The target, a DUF3990 domain-containing protein: MMLYHGTNVDFQQIDIRKSNPYKDFGQGFYLTDIFAQAENMAAKKARIFGGNPIVQKYQFDEAYLSAPFLHVLLFEKPDKEWAEFIYRNRTRSIPAFSHHYDIVIGPIADDGVAYLLSRYEEGLCTLEELAKELEYKQLNRQFFFGTLRSINLLDRI

The starting design, a 94-residue minibinder: QTIKENVGVDEDKVLEKLKELYKEYEKKVEKKTGKKYKMLEADILEDKEVNGIIFIEYKLKLEKSNGKFNIGYALLKIDKDGKITARYVIEPDN

Backbone model:
């Protein structure tokens, strides 16, 4: 399958140690299967940080999602487990929360999700109430690659 | 350590292919880094068949040009067509 990364810098090597550790699925490399979404991200980064909008293209063989020694976490929809996972990764603990998954696939948290997560963080709703509010949202997927061995499954085109 | 016999896979032929593909990978590593990592051993850590596709993970013993050793790993995939592909990782020195 084809995956895309929108950026303002045409880097030759992926260095996950330089990425923000408090993102939805933690510190790692984030891809989308929607080209327009990567274009929008590239334009945003170029506007904020300078440079030119660039969409990097990666070939990924989906058969590796079934490899038994890879730790793969799949969220089909924004549910309680997804909401808890995102909350834990976004929490600015020191040290940052770290998980053992090589690949995580699931919904992107949009601005509406960010608002609901802030209510949960402030104690204004339970995790169950948060998950109920999220259950009917339609969100695009993101593909997280969190380890060197998972990044080695990506072929830049 | 044996690959499932009911899938008709010859472990020796698979290992031979793994070594052949590693030589191609090693040339790329040497070109990038100037370092050479010769495969001495490849031990099966795990194998599994999922939907007609066979996955084999190997632990590699690699020899550097100075005679010291490194650890590597290989993820080998055998497609339904019998096509063998491999992905390699060499652990950092130390």
């Amino acid at each position: 399958m084809m995956l895309y990364h929108g950026t303002n810098v045409d880097f030759q090597q992926i260095d996950i140690r330089k990425s923000n550790p408090y993102k939805d699925f933690g510190q790692g490399f984030y891809l989308t299967d929607i080209f327009a979404q990567a274009e929008n991200m590239a334009a945003k980064k170029a506007r904020i940080f300078g440079g030119n909008p660039i969409v990097q293209k990666y070939q990924f063989d989906e058969a590796y999602l079934s490899a038994p020694f890879l730790h793969v976490l799949l969220f089909e929809k924004p549910d309680k487990e997804w909401a808890e996972f995102i909350y834990r990764n976004r929490t600015r603990s020191i040290p940052a929360f770290s998980h053992h998954y090589d690949i995580v696939i699931g919904p992107i948290a949009d601005d509406g999700v960010a608002y609901l997560l802030s209510r949960y963080e402030e104690g204004l709703c339970t995790l169950e109430e948060l998950a109920k509010e999220l259950e009917y949202k339609q969100l695009n997927r993101q593909f997280f690659f969190g380890t060197l061995r998972s990044i080695n499954l990506l072929d830049r085109i | 350590q044996t690959i499932k016999e009911n899938v008709g896979v010859d472990e020796d032929k698979v290992l031979e292919k793994l070594k052949e593909l590693y030589k191609e990978y090693e040339k790329k590593v040497e070109k990038k880094t100037g370092k050479k990592y010769k495969m001495l051993e490849a031990d099966i850590l795990e194998d599994k068949e999922v939907n007609g596709i066979i996955f084999i993970e190997y632990k590699l013993k690699l020899e550097k040009s100075n005679g010291k050793f490194n650890i590597g790993y290989a993820l080998l995939k055998i497609d339904k067509d019998g096509k063998i592909t491999a992905r390699y990782v060499i652990e950092p020195d130390n």

The site on the target combined helices and loops. One stretch ran from Asp61 through Tyr64 to the nonpolar Ala67, Pro68 and Phe69, and another included Leu148, Arg149, Asn152, Leu153 and Asp155. All structures and outcomes here were computed predictions, not measurements. Each design mutated the incumbent, the best binder up to that point.

## Design 1: position 85

Thr85 to Ile changed the binder's fourth strand. The threonine's contacts were unknown, because the starting design could not be placed reliably on the target. Predicted affinity increased, making this the incumbent. Ile85 only grazed the target's Tyr64, so the benefit may have come from isoleucine's preference for strands.

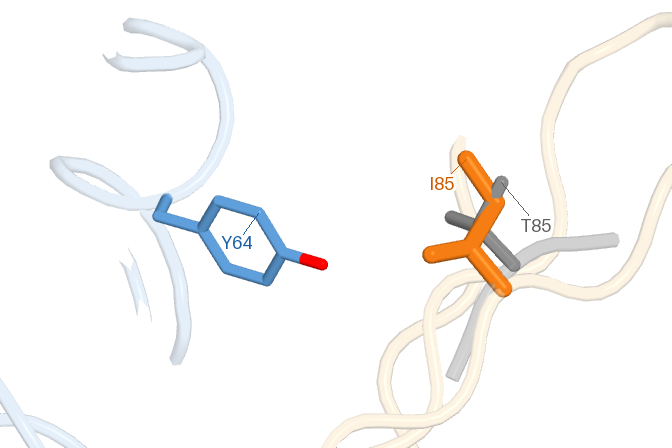
Thr85 to Ile beside Tyr64, with the old side chain gray, the new one orange and the target blue. In every panel, a dashed line is a polar contact in that particular model; only those that persist from model to model count as bonds in the text.

## Design 2: positions 48 and 55

Lys48 to Phe came with Phe55 to Trp. Both original residues touched the target's Pro68, and Phe55 also met Ala63, Tyr64, Ala67 and Phe69. The design scored far below the incumbent and had no dependable binding position. Tryptophan may have been too bulky, though either mutation could have been responsible.

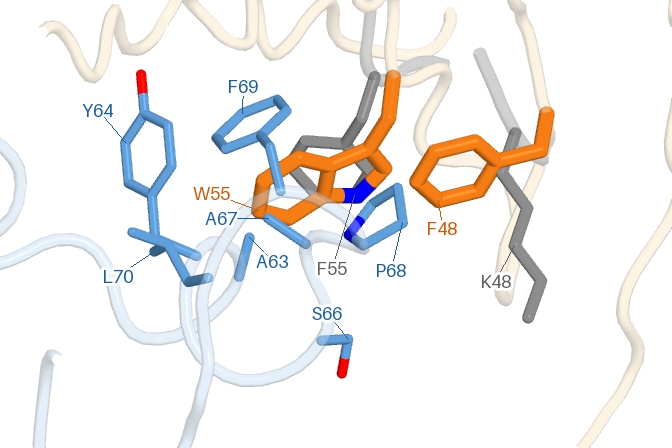
Lys48 to Phe and Phe55 to Trp, overlaid on the earlier pose near target residues Tyr64, Pro68 and Phe69.

## Design 3: positions 22 and 46

Tyr22 to Phe altered a first-helix residue with no lasting target contact, while Glu46 to Ile altered a first-strand residue resting against the target's Pro68. Predicted affinity was lower. The binder's placement became uncertain, leaving no contacts to explain the loss.

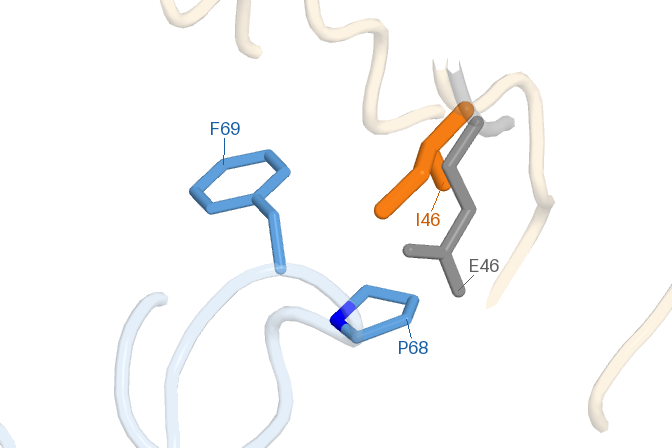
Glu46 to Ile near the target's Pro68 and Phe69.

## Design 4: position 46

Glu46 to Ile was made alone, again beside the target's Pro68. The modelled interaction got much stronger, and the mutation was kept. Ile46 reached both Pro68 and Phe69, a nonpolar patch that probably suited it better than a charged side chain. Elsewhere, binder Pro92 met target Leu148, and binder Phe55 left target Ala63. The result implicated Tyr22 to Phe in the previous loss.

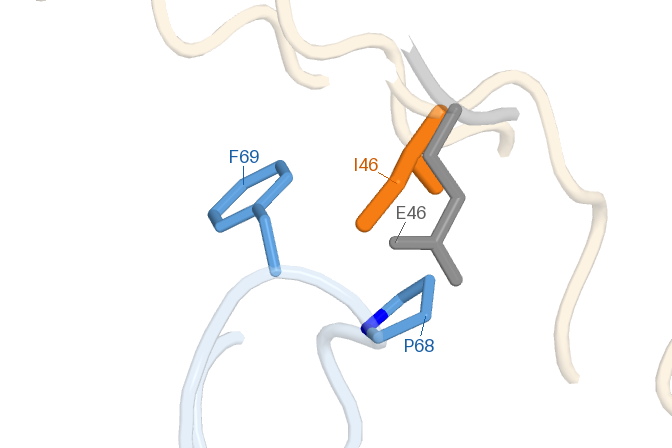
Glu46 to Ile with the target's Pro68 and Phe69.

## Design 5: position 87

Arg87 to Phe replaced a fourth-strand residue that formed a salt bridge with the target's Asp155, hydrogen-bonded to the Asn152 backbone and leaned on Leu153. A large predicted loss followed, with no trustworthy pose. The likely reason was that a phenyl ring could supply neither polar interaction.

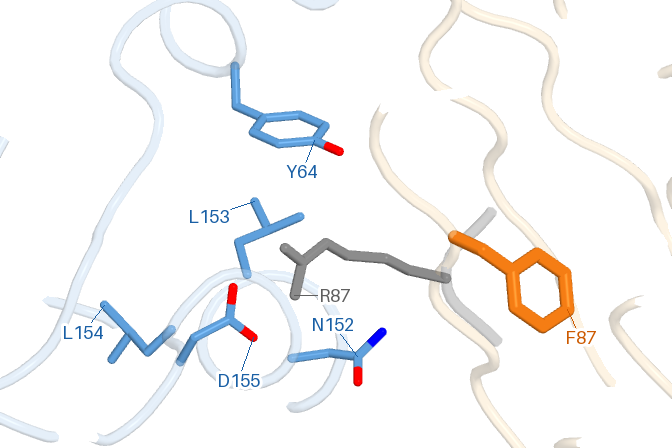
Arg87 to Phe, overlaid on the earlier pose near the target's Asn152, Leu153 and Asp155.

## Design 6: positions 73 and 87

Tyr73 to Met was paired with Arg87 to Phe. The tyrosine, on the third strand, brushed the target's Arg149, while the arginine bridged to Asp155. This design scored far below the incumbent. Its placement was again unclear, and methionine evidently did not compensate for the missing arginine.

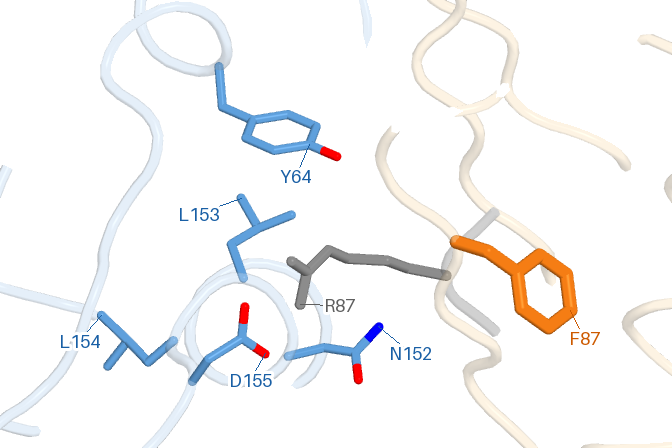
Arg87 to Phe, superimposed on the earlier pose beside the target's Tyr64, Asn152 and Asp155.

## Design 7: positions 55 and 76

Phe55 to Leu accompanied Leu76 to Thr. Phe55, on the second strand, covered the target's Ala67, Pro68 and Phe69, while Leu76 just reached Phe69. Predicted affinity decreased sharply. The binder shifted, putting Leu55 against target Glu122 and Leu124, leaving Thr76 without a steady partner and breaking fourth-strand contacts with Arg149 and Asn152. Losing the ring may have removed an anchor, but neither mutation was tested alone.

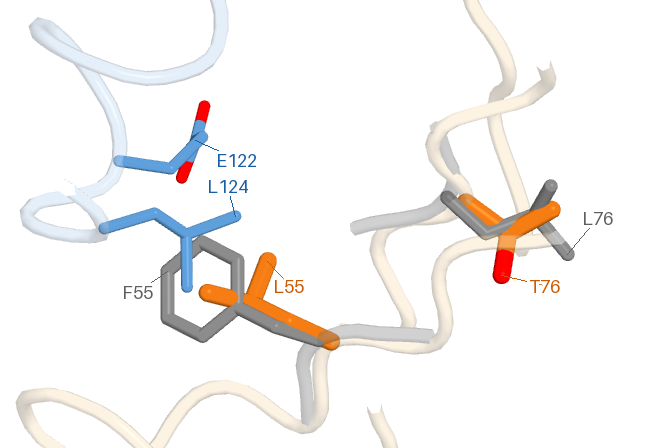
Phe55 to Leu and Leu76 to Thr, with the old binder overlaid on the new pose near the target's Glu122 and Leu124.

## Design 8: position 88

Tyr88 to Ser shrank a fourth-strand residue whose backbone hydrogen-bonded to the target's Asn152. The modelled interaction got weaker. That bond survived, but binder Pro92 lost touch with target Leu148. Perhaps the aromatic side chain had helped hold the strand in shape.

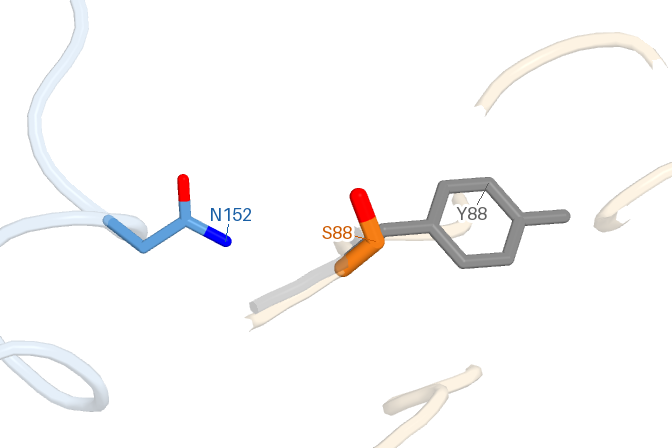
Tyr88 to Ser beside the target's Asn152.

## Design 9: positions 77 and 88

Lys77 to Tyr was combined with Tyr88 to Phe. The third-strand lysine formed a salt bridge with the target's Asp61 and touched Tyr64, while Tyr88 made its backbone bond to Asn152. The pair scored above the incumbent and replaced it.

Tyr77 hydrogen-bonded to target Asp61 and lay against Asp61, Ala63 and Tyr64, whereas Phe88 only skimmed Asn152. Binder Phe55 added contacts with target Ala63 and Ser66, and binder Leu75 gained a backbone hydrogen bond to Tyr64. Broader packing plausibly helped, though the credit could not be divided between the mutations.

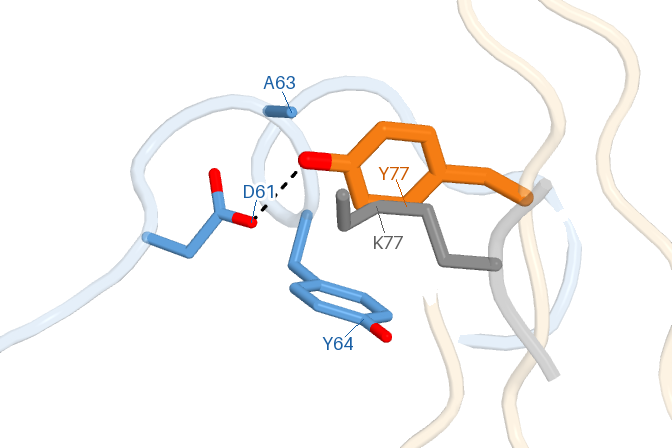
Lys77 to Tyr with the target's Asp61, Ala63 and Tyr64.

## Design 10: position 55

Phe55 to His changed the ring nestled among the target's Ala63, Ser66, Ala67, Pro68 and Phe69. Predicted affinity was far lower, and no reliable pose emerged. Histidine's smaller, more polar ring probably matched this largely nonpolar surface poorly.

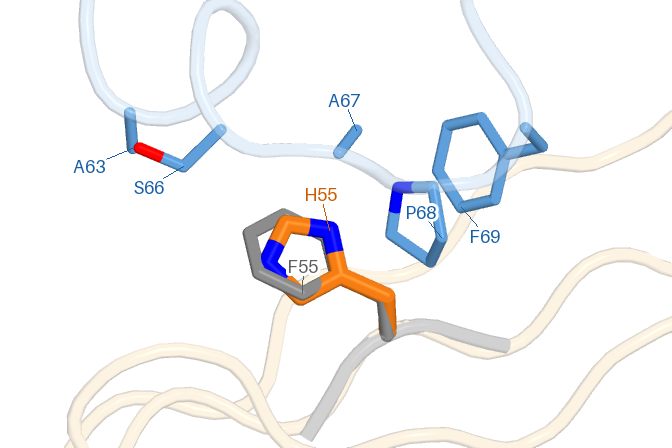
Phe55 to His, overlaid on the earlier pose among the target's Ala63, Ser66, Ala67, Pro68 and Phe69.

## Design 11: positions 55 and 77

Phe55 to Val and Tyr77 to Trp changed the same ring together with the hydrogen-bonding partner of the target's Asp61. The result was a large predicted loss, with the binder's position unresolved. Valine may have left a gap, and tryptophan lacked tyrosine's hydroxyl, but their effects could not be separated.

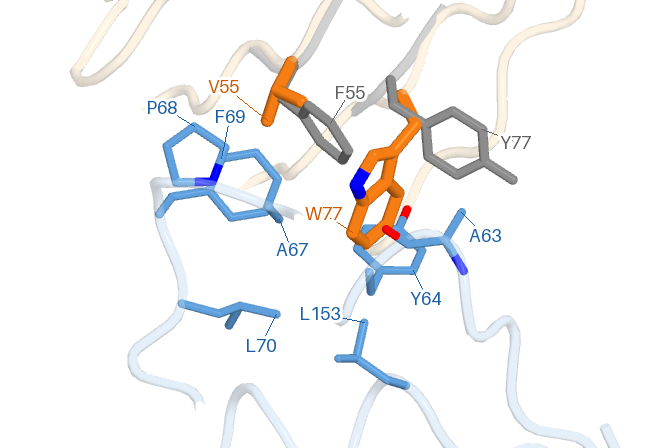
Phe55 to Val and Tyr77 to Trp, overlaid on the earlier pose near the target's Ala63, Tyr64 and Phe69.

## Design 12: position 46

Ile46 to Asp replaced the side chain lying on the target's Pro68 and Phe69. The modelled interaction got much weaker. Asp46 made no lasting contact, binder Leu75 parted from target Arg149, and binder Pro92 from target Leu148. Like glutamate before it, aspartate seemed ill suited to this nonpolar patch.

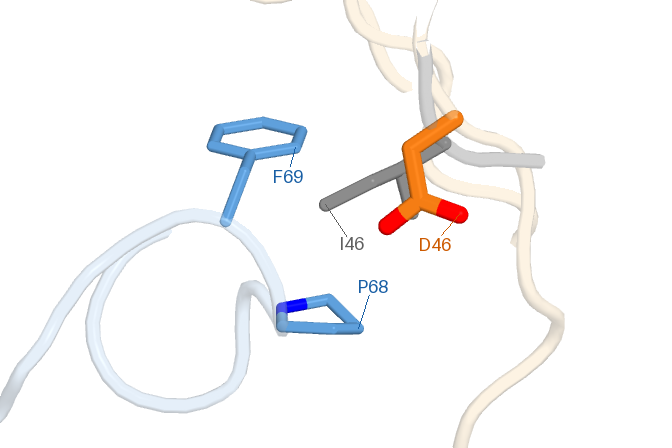
Ile46 to Asp near the target's Pro68 and Phe69.

## Design 13: positions 47 and 87

Asp47 to Leu came with Arg87 to Lys. The first-strand aspartate had no steady partner, while the arginine engaged the target's Tyr64, Asn152, Leu153 and Asp155. Predicted affinity was higher, and both mutations were carried forward.

Lys87 kept the Asp155 salt bridge and the packing against Tyr64 and Leu153, but not the bond to Asn152, suggesting that charge mattered more than that bond. Leu47 found no regular partner, and binder Pro92 left target Leu148. The contacts did not explain the gain.

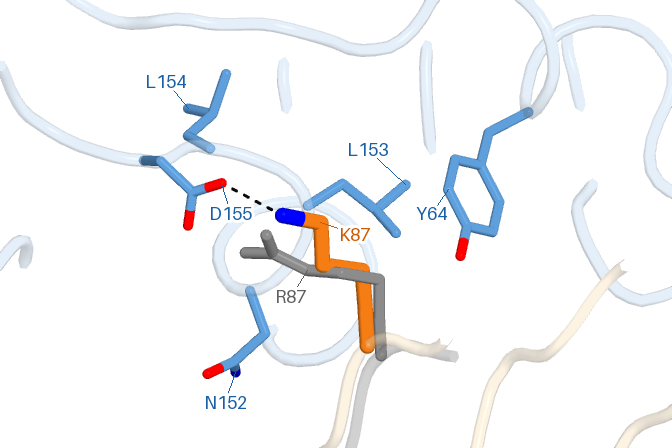
Arg87 to Lys with the target's Tyr64, Asn152, Leu153 and Asp155.

## Design 14: position 57

Glu57 to Trp replaced a second-strand residue that touched the target's Phe69 and formed a salt bridge with Arg149. Predicted affinity decreased steeply. Trp57 touched both residues, but the pose moved, probably because of the added bulk and the lost charge pairing.

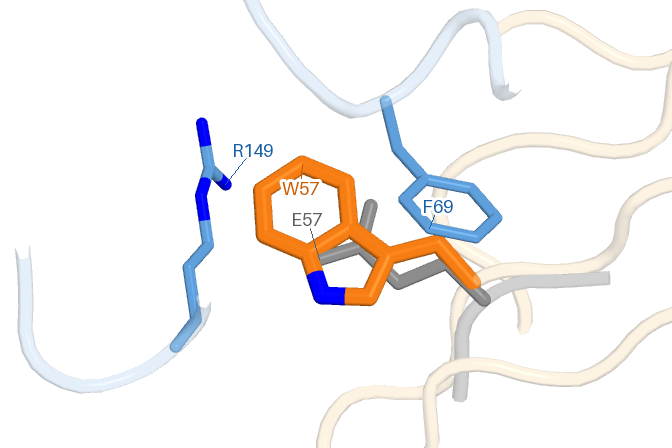
Glu57 to Trp beside the target's Phe69 and Arg149.

## Design 15: position 75

Leu75 to Ile reshaped a third-strand residue that sat against the target's Phe69 and Arg149 and made a backbone hydrogen bond to Tyr64. It scored far below the incumbent. Ile75 touched Tyr64 and Phe69 but lost the hydrogen bond and the Arg149 contact. Branching closer to the backbone may have spoiled the fit.

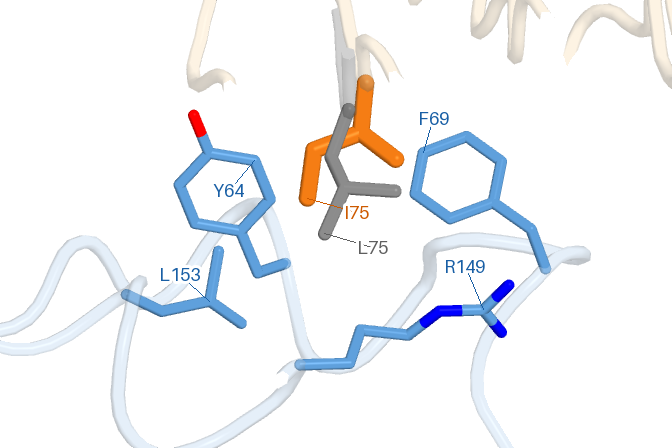
Leu75 to Ile among the target's Tyr64, Phe69, Arg149 and Leu153.

## What the predictions favored

Design 13 was the best overall and scored far above the start. It carried Glu46 to Ile, Asp47 to Leu, Lys77 to Tyr, Thr85 to Ile, Arg87 to Lys and Tyr88 to Phe.

Its sequence: QTIKENVGVDEDKVLEKLKELYKEYEKKVEKKTGKKYKMLEADILILKEVNGIIFIEYKLKLEKSNGKFNIGYALLYIDKDGKIIAKFVIEPDN

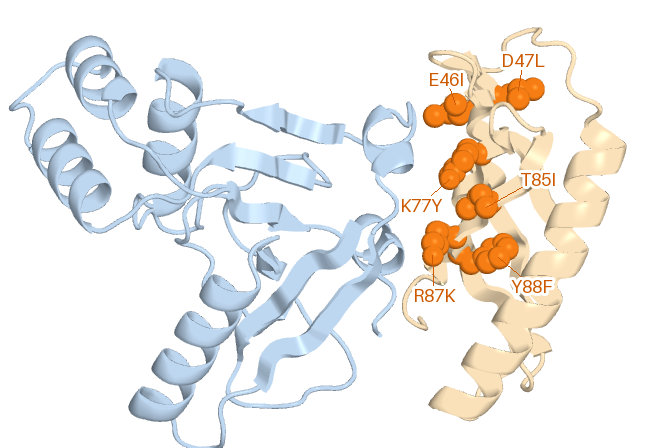
The final complex, with the target pale blue, the binder pale orange and the side chains that differ from the start as orange spheres.

The predictions favored binder strands that presented nonpolar side chains to the target's Pro68 and Phe69 loop: isoleucine at 46, phenylalanine at 55 and leucine at 75. Binder Lys48 and Val89 extended the packing, the former against target Pro68 and the latter against Leu148 and Asn152. Around this core, the favored designs matched the target's polar groups, with glutamate at 57 facing Arg149, a positive charge at 87 facing Asp155, and tyrosine at 77 facing Asp61, although that tyrosine was never tested alone.

The predictions disfavored acids at binder position 46, histidine at 55, serine at 88 and aromatic rings in place of the salt bridges at 57 and 87. Shape appeared to matter alongside polarity, since every design that replaced Phe55 suffered a large predicted loss, as did exchanging Leu75 for its isomer.